# Mutating an antibody Fv against peptide deformylase

The target is peptide deformylase from Pseudomonadota: MTVGILRVGSPALREVAAQVANVNDPVVVREAAALGAAIHAFRAEHGFGRAIAAPQIGIAKRMIGLAMSGWPDVIVNPEIVWASNERMTLWDDCMCFPEMLVRVERFASISVRFTDMAGKTHLKEALSRAEAELMQHEIDHLDGKLSFDRAVGENAFVHRSVFETNRSAFAAQVDYFPQS

The starting Fv, with VH and VL each numbered sequentially: VH: DVQLQESGPSLVKPSQTLSLTCSVTGDSKISDVWSWIRKFPGNRLEYMGFVLLSVYTYYNPSLKSRISITRDTSKNQYYLDLNSVTTEDTATYYCANIDRGYWGQGTLVTVSA VL: DIVLTQSPATLSVTPGNSVSLSCRASQSVGSFLHWYQQKSHESPRLLIKYASQSMSGIPSRFSGSGSGTDFTLSINSVETEDFGMYFCQQVLSLPLTFGGGTKLEIK

Backbone model:
Amino acid sequence: MTVGILRVGSPALREVAAQVANVNDPVVVREAAALGAAIHAFRAEHGFGRAIAAPQIGIAKRMIGLAMSGWPDVIVNPEIVWASNERMTLWDDCMCFPEMLVRVERFASISVRFTDMAGKTHLKEALSRAEAELMQHEIDHLDGKLSFDRAVGENAFVHRSVFETNRSAFAAQVDYFPQS
Amino acid sequence: DVQLQESGPSLVKPSQTLSLTCSVTGDSKISDVWSWIRKFPGNRLEYMGFVLLSVYTYYNPSLKSRISITRDTSKNQYYLDLNSVTTEDTATYYCANIDRGYWGQGTLVTVSA
Amino acid sequence: DIVLTQSPATLSVTPGNSVSLSCRASQSVGSFLHWYQQKSHESPRLLIKYASQSMSGIPSRFSGSGSGTDFTLSINSVETEDFGMYFCQQVLSLPLTFGGGTKLEIK
């Protein structure tokens, strides 16, 4: 299976994804499998990557493929049900926009409700900063939003090569600087 | 709303560089994707490329070695440069924001000696 | 590149009748297809985005349907202002590509 990750500039990334009515729908089951395969193929090729939202591979449904301990492989209809008062800035990257990092502002923590492919509803409460920033990033994709829609401050865009050769300087510019 | 308007020469000689300007007015956003599209005689449309954030570009592989798209945020303009033109580059050129459905009026550029 | 084939190339219709314009993709584009109207000496006007979502201000007689490889633009009770060119555009994969157009003309 070929991983076809859409790039910024594609209008397909701007559509608001549709709710999934039935996780047992054969089309949804096939799409969820493709989503899981896409994150695994990405990791095999690049050696990193925690998630892919379905719109990033041209599926206009509210699904996210995950490669993270403690989470199902695919989550469906995720919804933020609580957000902390505390906010944080960070350098965000995206598989659709691999050449650049963007300084964004996000909630420091969120709680997310979602359904898995077995039809079970989950609530993950008060996510860590790492999980919270990831989930906000992926849920934005479901709403047709990209990292540069959340950009904050002057000089919020940096080329990855510049970022990588100057990591400590860029770490000093944000509230949260995760380990890679 | 956003308005787009193309400007530049209507006649260019073969081997020269075709240079066009798109002037943007209205409620533009930093996240907007600014594209160039051309329409050949006979109604064939070709997507040429885009610029985003002044530095992130995409060019149609059919034009890759000849095309450059740039932006001047201080003037709210973006530009098309197409090098080494031939008569096959005669077309009506449009600037556009595909995501939002805004197109300029188009400008006919004729390439002839 | 994804090739879009529009048919018919020309469609002659008496005002008041309904028509359907076809667009077929060389490979699946999901719902990621736009429809445009272009009248003589005007820029393209986006009618339908993402196969079936009508743009604000577009008359209700225009509707889009289809997914995957086969798409239809329907015009119920054609009016004289509807005559012109109609193009489909796939918006899934770069480079974006357009169909060859259907000319809608008065019979």
């Amino acid at each position: 299976m070929t991983v076809g990750i859409l790039r910024v500039g594609s209008p397909a990334l701007r559509e608001v994804a549709a709710q999934v009515a039935n996780v047992n729908d054969p089309v949804v089951v096939r799409e969820a499998a493709a989503l899981g395969a896409a994150i695994h193929a990405f990791r095999a090729e690049h050696g990193f990557g925690r998630a892919i939202a379905a719109p990033q591979i041209g599926i206009a449904k509210r699904m996210i493929g995950l490669a993270m301990s403690g989470w199902p492989d695919v989550i469906v209809n995720p919804e933020i049900v609580w957000a902390s008062n505390e906010r944080m800035t960070l350098w965000d990257d995206c598989m659709c926009f691999p050449e650049m990092l963007v300084r964004v502002e996000r909630f420091a923590s969120i709680s997310v409700r979602f359904t898995d492919m077995a039809g079970k509803t989950h609530l993950k409460e008060a996510l860590s900063r790492a999980e919270a920033e990831l989930m906000q990033h992926e849920i934005d994709h479901l709403d047709g939003k990209l990292s540069f829609d959340r950009a904050v401050g002057e000089n919020a865009f940096v080329h990855r090569s510049v970022f990588e050769t100057n990591r400590s300087a860029f770490a000093a510019q944000v509230d949260y600087f995760p380990q890679s | 709303d956003v308005q787009l308007q193309e400007s530049g020469p209507s006649l260019v000689k073969p081997s020269q560089t075709l240079s066009l300007t798109c002037s943007v007015t209205g409620d533009s956003k930093i996240s907007d994707v600014w594209s160039w599209i051309r329409k050949f005689p006979g109604n064939r449309l070709e997507y040429m490329g885009f610029v985003l954030l002044s530095v992130y570009t995409y060019y149609n592989p059919s034009l890759k070695s000849r095309i450059s798209i740039t932006r001047d945020t201080s003037k709210n303009q973006y530009y098309l440069d197409l090098n080494s033109v031939t008569t096959e580059d005669t077309a009506t050129y449009y600037c556009a924001n595909i995501d939002r459905g805004y197109w300029g009026q188009g400008t006919l550029v004729t390439v002839s000696a | 590149d994804i090739v879009l084939t529009q048919s018919p190339a020309t469609l002659s219709v008496t005002p008041g009748n309904s028509v359907s314009l076809s667009c077929r993709a060389s490979q699946s584009v999901g719902s990621f297809l736009h429809w445009y109207q272009q009248k003589s000496h005007e820029s393209p006007r986006l009618l339908i985005k993402y196969a079936s979502q009508s743009m604000s201000g577009i008359p209700s007689r225009f509707s889009g349907s289809g997914s995957g490889t086969d798409f239809t633009l329907s015009i119920n009770s054609v009016e004289t202002e509807d005559f012109g060119m109609y193009f489909c555009q796939q918006v899934l994969s770069l480079p974006l590509t357009f169909g060859g157009g259907t000319k809608l003309e008065i019979k």

All structures and binding outcomes here were predicted by computation, and none was measured.

## 1. VL Ser93Arg

VL Ser93, in CDR-L3, had no stable contact with the target. Against the starting design, the Ser93Arg variant was predicted to bind tighter, and it became the current lead. The arginine just grazed the target's Gly4 and Leu6. Its length probably let it reach a loop that serine could not, though such light contact explains the gain only partly.

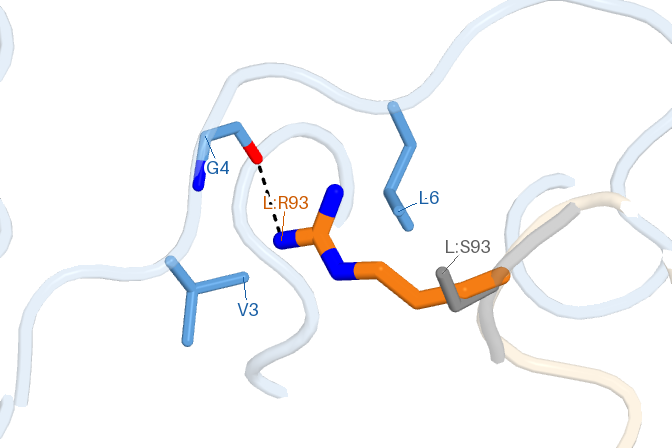
VL Ser93Arg near target Val3, Gly4 and Leu6, with the old side chain gray, the new one orange and target residues blue. Only one of the repeated predictions is pictured each time, with dashes for its possible hydrogen bonds; the text goes by what most predictions agree on, which may be fewer bonds.

## 2. VH Phe50Tyr + Leu52Ile + Asp99Ser

In CDR-H2, VH Phe50 lay against the target's Gly9, and VH Leu52 against its Val8 and Phe148. VH Asp99, in CDR-H3, touched target Pro11 and Arg14. For binding, this combination was presumably inferior to the current lead, and it was dropped.

VH Tyr50 added a hydrogen bond to the target's Val8 backbone and VH Ile52 kept the leucine's partners, but VH Ser99 only brushed Pro11. Nearby, VH Leu53 came away from target Phe97 and Phe148. Looser packing may have outweighed the new bond, but no single mutation can be blamed.

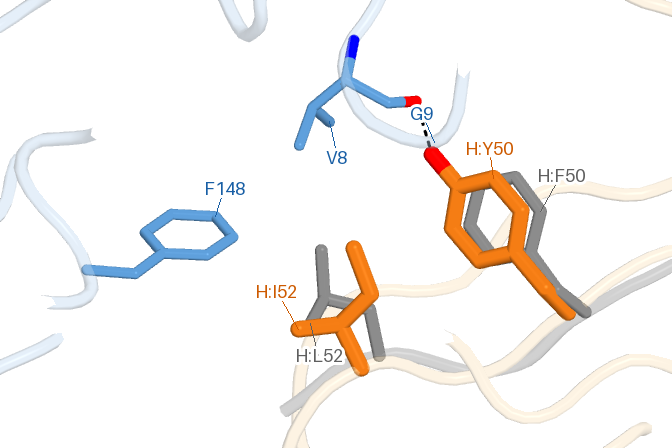
VH Leu52Ile + Phe50Tyr with target Val8, Gly9 and Phe148.

## 3. VH Ile30Phe + Phe50Tyr + VL Val91Tyr

VH Ile30, in CDR-H1, rested on the target's Phe157, and VH Phe50 on its Gly9. VL Val91, in CDR-L3, packed against target Pro11 and hydrogen-bonded through its backbone to Ser10 and Ala12. Per the model, the trio severely impaired recognition, so the lead stood.

VH Phe30 kept its partner, and VH Tyr50 again bonded to the target's Val8 backbone. VL Tyr91 lost the Ser10 bond and reached target Glu15, while VL Tyr50 and Gln53 lost their hydrogen bonds to that region. The larger ring may have displaced its neighbors, although its effect was not isolated.

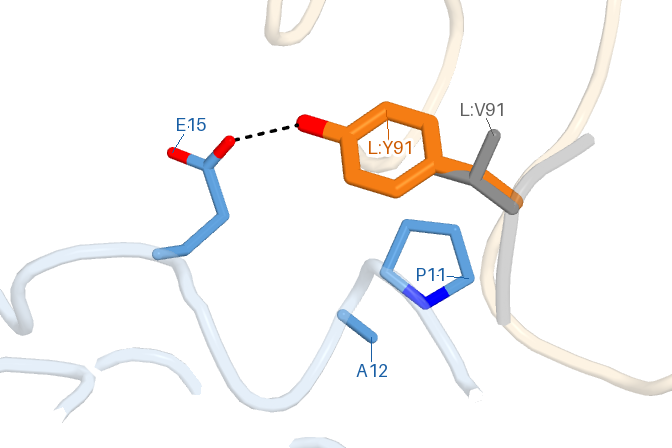
VL Val91Tyr with target Pro11, Ala12 and Glu15.

## 4. VH Lys29Arg + Asp99Thr + VL Tyr50Lys

VH Lys29, in CDR-H1, made no lasting contact, and VH Asp99 touched the target's Pro11 and Arg14. VL Tyr50, in CDR-L2, lay against target Glu15 and hydrogen-bonded to the backbone there and at Pro11. Computed against the current lead, the outcome was positive for binding, and all three mutations were carried forward.

VH Arg29 still had no steady partner, and VH Thr99 touched only Arg14. VL Lys50 formed a salt bridge with target Glu15, as did the framework residue VL Lys49, while VL Leu94 settled onto target Gly9. Pairing the carboxylate with two lysines plausibly repaid the lost hydrogen bonds, including those from VL Gln53 to Glu15 and VH Tyr56 to target Arg7.

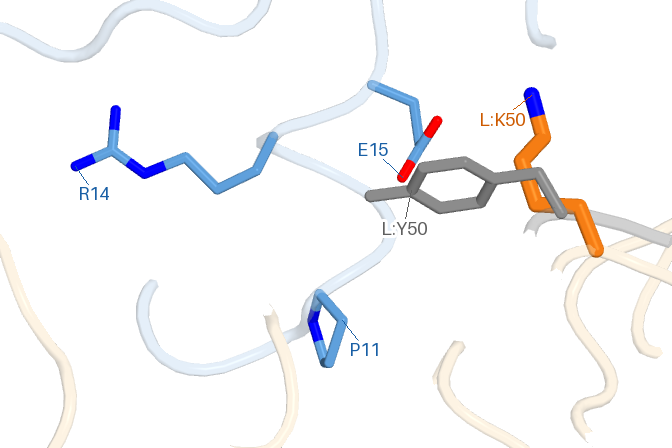
VL Tyr50Lys with target Pro11, Arg14 and Glu15.

## 5. VL Lys50Tyr

This reversion replaced the lysine paired with target Glu15 and kept both VH changes. Were the current lead to take it on, the expected result would be a loss of binding, so the lysine stayed.

The tyrosine regained its bond to the target's Pro11 backbone, and VL Gln53 its bond to Glu15, but both salt bridges disappeared. This isolated VL Lys50 as a contributor and suggested that Glu15 is better served by positive charge than by neutral hydrogen bonds.

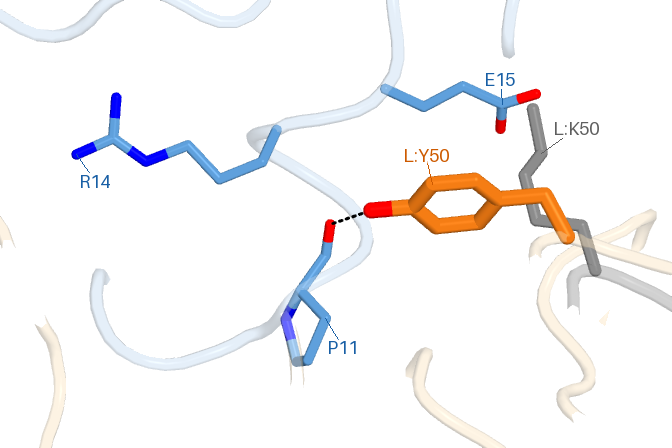
VL Lys50Tyr with target Pro11, Arg14 and Glu15.

## 6. VL Leu96Asp

VL Leu96, in CDR-L3, packed against Pro11 in a target helix. The Leu96Asp variant was judged by the model to be far less able to bind, and it was set aside. The complex could not be placed reliably, so there were no contacts to interpret. A carboxylate would probably be costly to bury against a nonpolar proline ring.

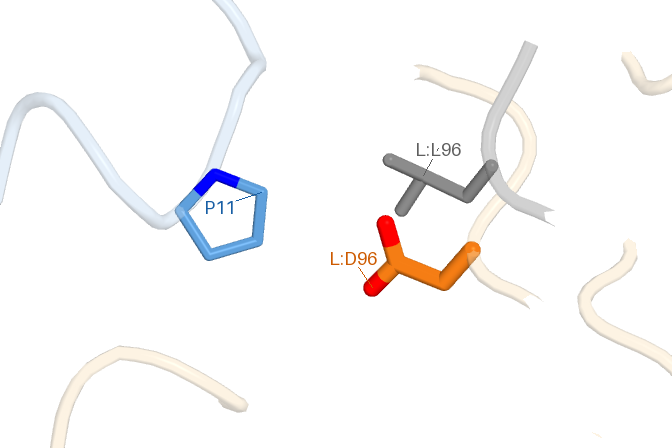
VL Leu96Asp with target Pro11.

## 7. VH Tyr56Thr

VH Tyr56, in CDR-H2, covered the target's Val8, Phe97 and Glu99, and hydrogen-bonded to that glutamate. Compared with the current lead, the variant was predicted to bind much more weakly and was not kept. Threonine touched only Phe97. It has a hydroxyl too, but apparently lacked the reach and broad face that let tyrosine span two target loops.

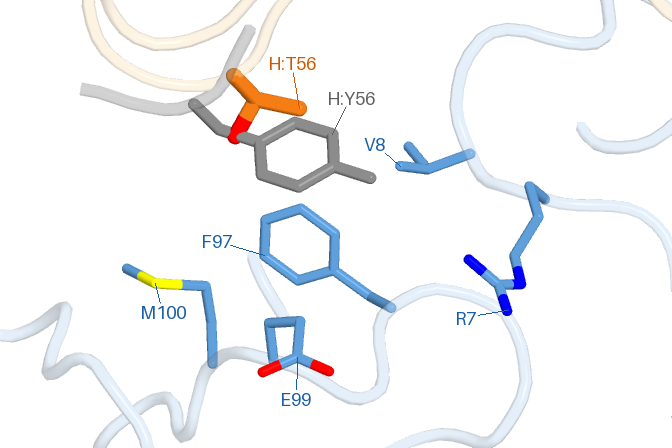
VH Tyr56Thr with target Arg7, Val8, Phe97, Glu99 and Met100.

## 8. VL Leu96Ala

Here VL Leu96, the partner of target Pro11, was cut back to a methyl side chain. In modelled binding, this made the Fv greatly inferior to the current lead, and leucine remained.

Alanine held no stable contact, and the salt bridge from VL Lys50 to target Glu15 was lost as well. Being nonpolar was evidently not enough: the side chain seems to have to fill the space beside the proline.

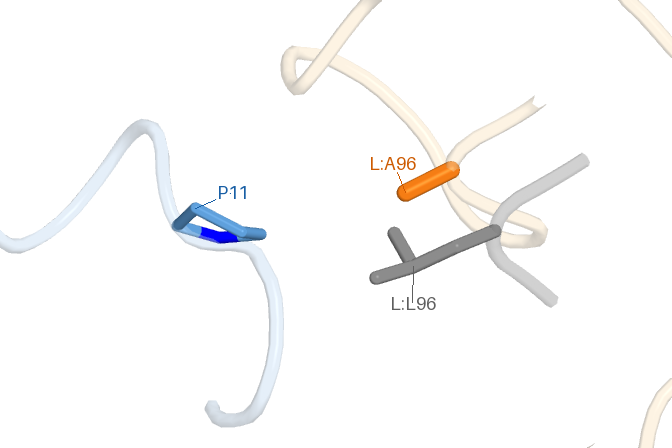
VL Leu96Ala with target Pro11.

## 9. VH Val55Tyr

VH Val55, in CDR-H2, only skimmed Met100 on a target strand. Per the model, Val55Tyr probably left recognition about as it was, and the current lead was retained. The tyrosine did pack against Met100, but with no evident benefit, perhaps because this position is peripheral.

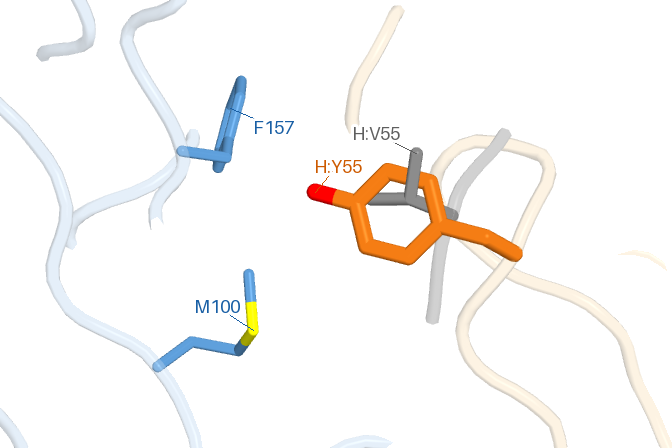
VH Val55Tyr with target Met100 and Phe157.

## 10. VH Leu53Ala

VH Leu53, in CDR-H2, sat among the target's Phe97, Phe148 and Phe157. The computed outcome was favorable for binding, and this variant became the current lead.

Alanine gave up Phe97 but kept the other two rings. VH Ser31 gained a backbone hydrogen bond to target Arg14 and packing against Asp149, and VH Phe50 reached target Val8. The smaller side chain may have let VH sit closer, improving contacts away from the mutation itself.

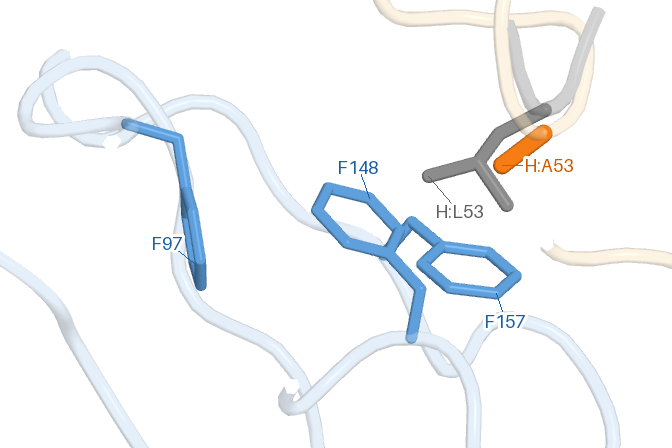
VH Leu53Ala with target Phe97, Phe148 and Phe157.

## 11. VH Val33Pro + Leu52Thr + VL Phe32Trp

VH Val33, in CDR-H1, touched the target's Gly9, and VH Leu52 its Val8 and Phe148. VL Phe32, in CDR-L1, lay over target Ala12 and Glu15. Were the current lead to adopt all three, the predicted result would be a large loss of binding, so none was kept.

VL Trp32 added contact with target Ala60 and a bond to the Gly58 backbone. VH Pro33 stayed on Gly9, but VH Thr52 lost Val8. VH Ile30 and Val55 left target Phe157, VL Val91 lost its backbone bond to Ala12, and VH Arg29 approached the similarly charged target Arg14. This suggested a shift in the overall fit, which cannot be assigned to one mutation.

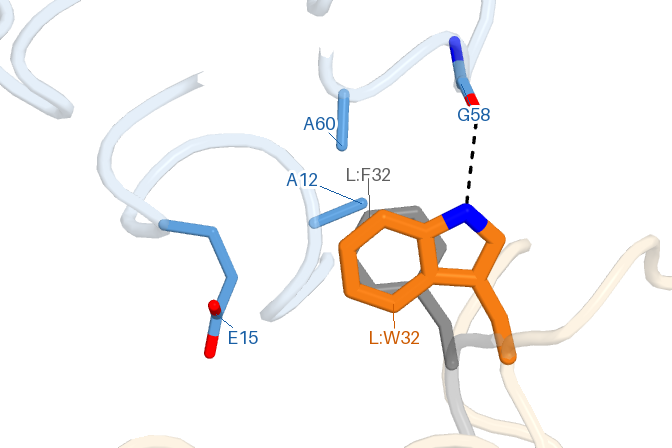
VL Phe32Trp with target Ala12, Glu15, Gly58 and Ala60.

## 12. VH Val33Gln

This time VH Val33, resting on target Gly9, was changed alone. The variant was expected to be less able to bind than the current lead, and it was discarded.

Glutamine kept that contact and hydrogen-bonded to the glycine's backbone. However, VH Phe50 and Leu52 both lost target Val8, and VH Ile30 lost Phe157. The longer, polar side chain may have gained its bond by pushing nonpolar surfaces apart.

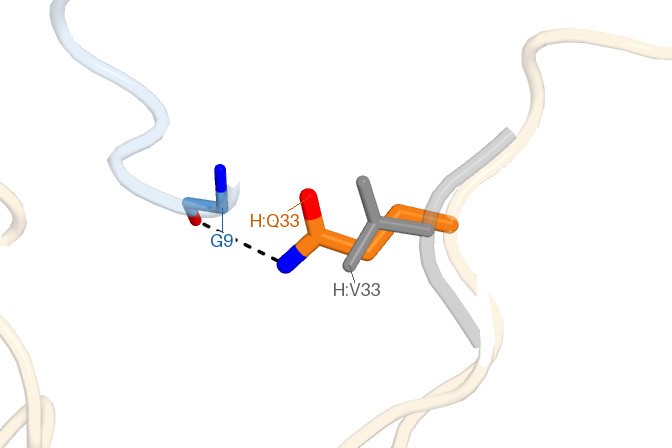
VH Val33Gln with target Gly9.

## 13. VH Phe50Ile

In the current lead, VH Phe50 packed against the target's Val8 and Gly9. The Phe50Ile variant came out as a weaker predicted binder, so phenylalanine stayed.

Isoleucine made only glancing contact with both residues. VH Leu52 also lost Val8, and VH Tyr56 its bond to target Glu99. A flat ring probably covers the exposed backbone at a glycine better than a shorter, branched side chain does.

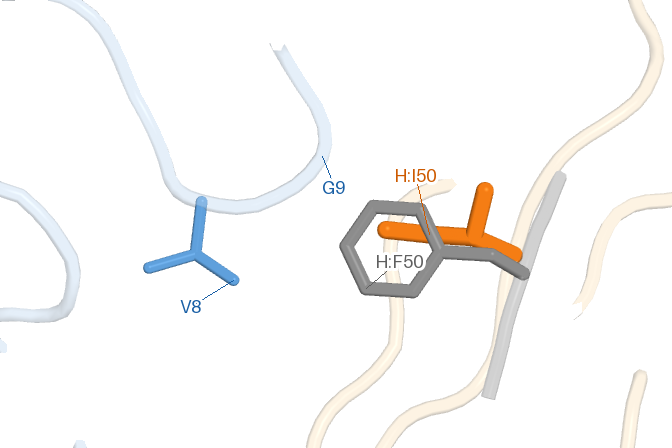
VH Phe50Ile with target Val8 and Gly9.

## 14. VL Leu96Phe

VL Leu96, still against target Pro11, was now enlarged to an aromatic ring. For predicted binding, this left the Fv far inferior to the current lead, and it was not adopted.

Phenylalanine touched more of the target, spanning Gly9, Ser10 and Pro11. Yet VL Val91 lost its backbone bond to Ala12, and VL Leu94 left Gly9, suggesting crowding. Taken with the aspartate and alanine variants, this pointed to a nonpolar space sized for leucine.

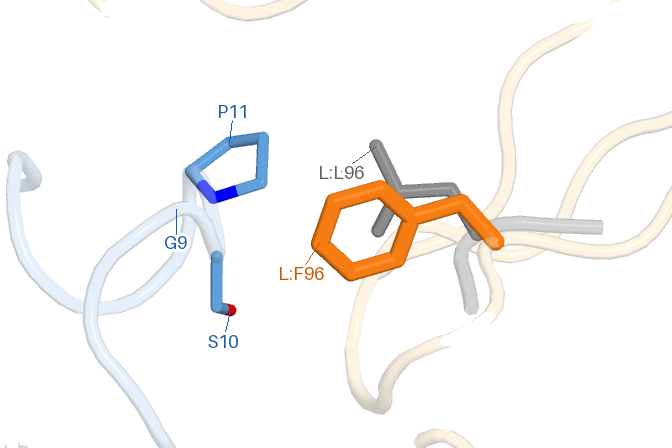
VL Leu96Phe with target Gly9, Ser10 and Pro11.

## 15. VL Phe32Val

VL Phe32 lay across the target's Ala12 and Glu15. According to the model, Phe32Val probably weakened recognition, and the current lead was unchanged. Valine kept Ala12 but lost Glu15, presumably because it was too short to cover both.

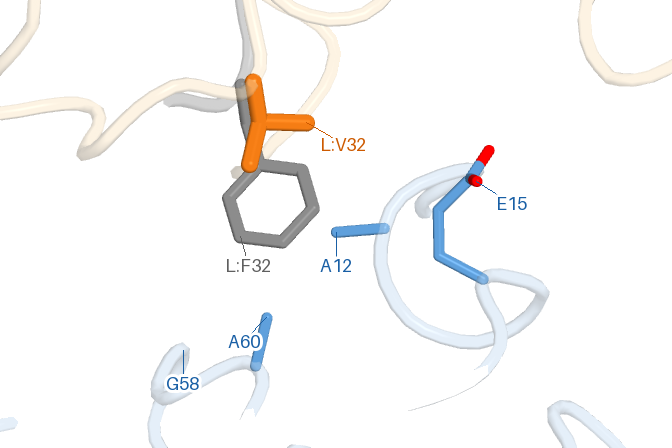
VL Phe32Val with target Ala12, Glu15, Gly58 and Ala60.

## The final design and what this target wants

The best design was variant 10, carrying VH Lys29Arg + Leu53Ala + Asp99Thr and VL Tyr50Lys + Ser93Arg. It was predicted to bind far better than the start, with a confidently modelled interface in which VL Arg93 also hydrogen-bonded to the target's Gly4 backbone.

Its sequence was: VH: DVQLQESGPSLVKPSQTLSLTCSVTGDSRISDVWSWIRKFPGNRLEYMGFVLASVYTYYNPSLKSRISITRDTSKNQYYLDLNSVTTEDTATYYCANITRGYWGQGTLVTVSA VL: DIVLTQSPATLSVTPGNSVSLSCRASQSVGSFLHWYQQKSHESPRLLIKKASQSMSGIPSRFSGSGSGTDFTLSINSVETEDFGMYFCQQVLRLPLTFGGGTKLEIK

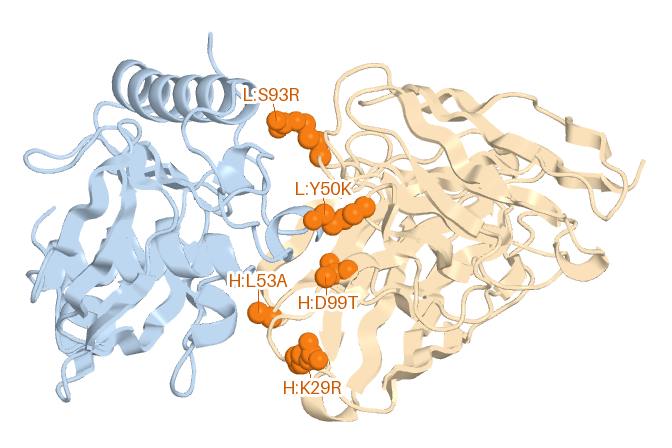
The whole final complex, with the target pale blue, the Fv pale orange and side chains that differ from the start as orange spheres.

The predictions favored a close, largely nonpolar fit around the target's Val8 to Ala12. That meant leucine at VL 96 against Pro11, phenylalanine at VH 50 over Val8 and Gly9, and compact valine at VH 33. Tyrosine at VH 56 was strongly favored, joining packing on target Val8 and Phe97 with a hydrogen bond to Glu99.

At target Glu15, the predictions favored lysine at VL 50, supported by VL Lys49 and the ring of VL Phe32. They also favored a long arginine at VL 93 reaching target Gly4 and Leu6, and a small alanine at VH 53 against Phe148 and Phe157. Extra bulk at VH 55 made little difference, and the separate effects of VH Arg29 and Thr99 remained unknown.

The predictions argued against charge, a cavity or excess bulk beside target Pro11, and against shrinking the aromatic side chains at VH 50, VH 56 and VL 32. Added hydrogen bonds or contacts tended not to pay when neighboring residues lost their hold on the target.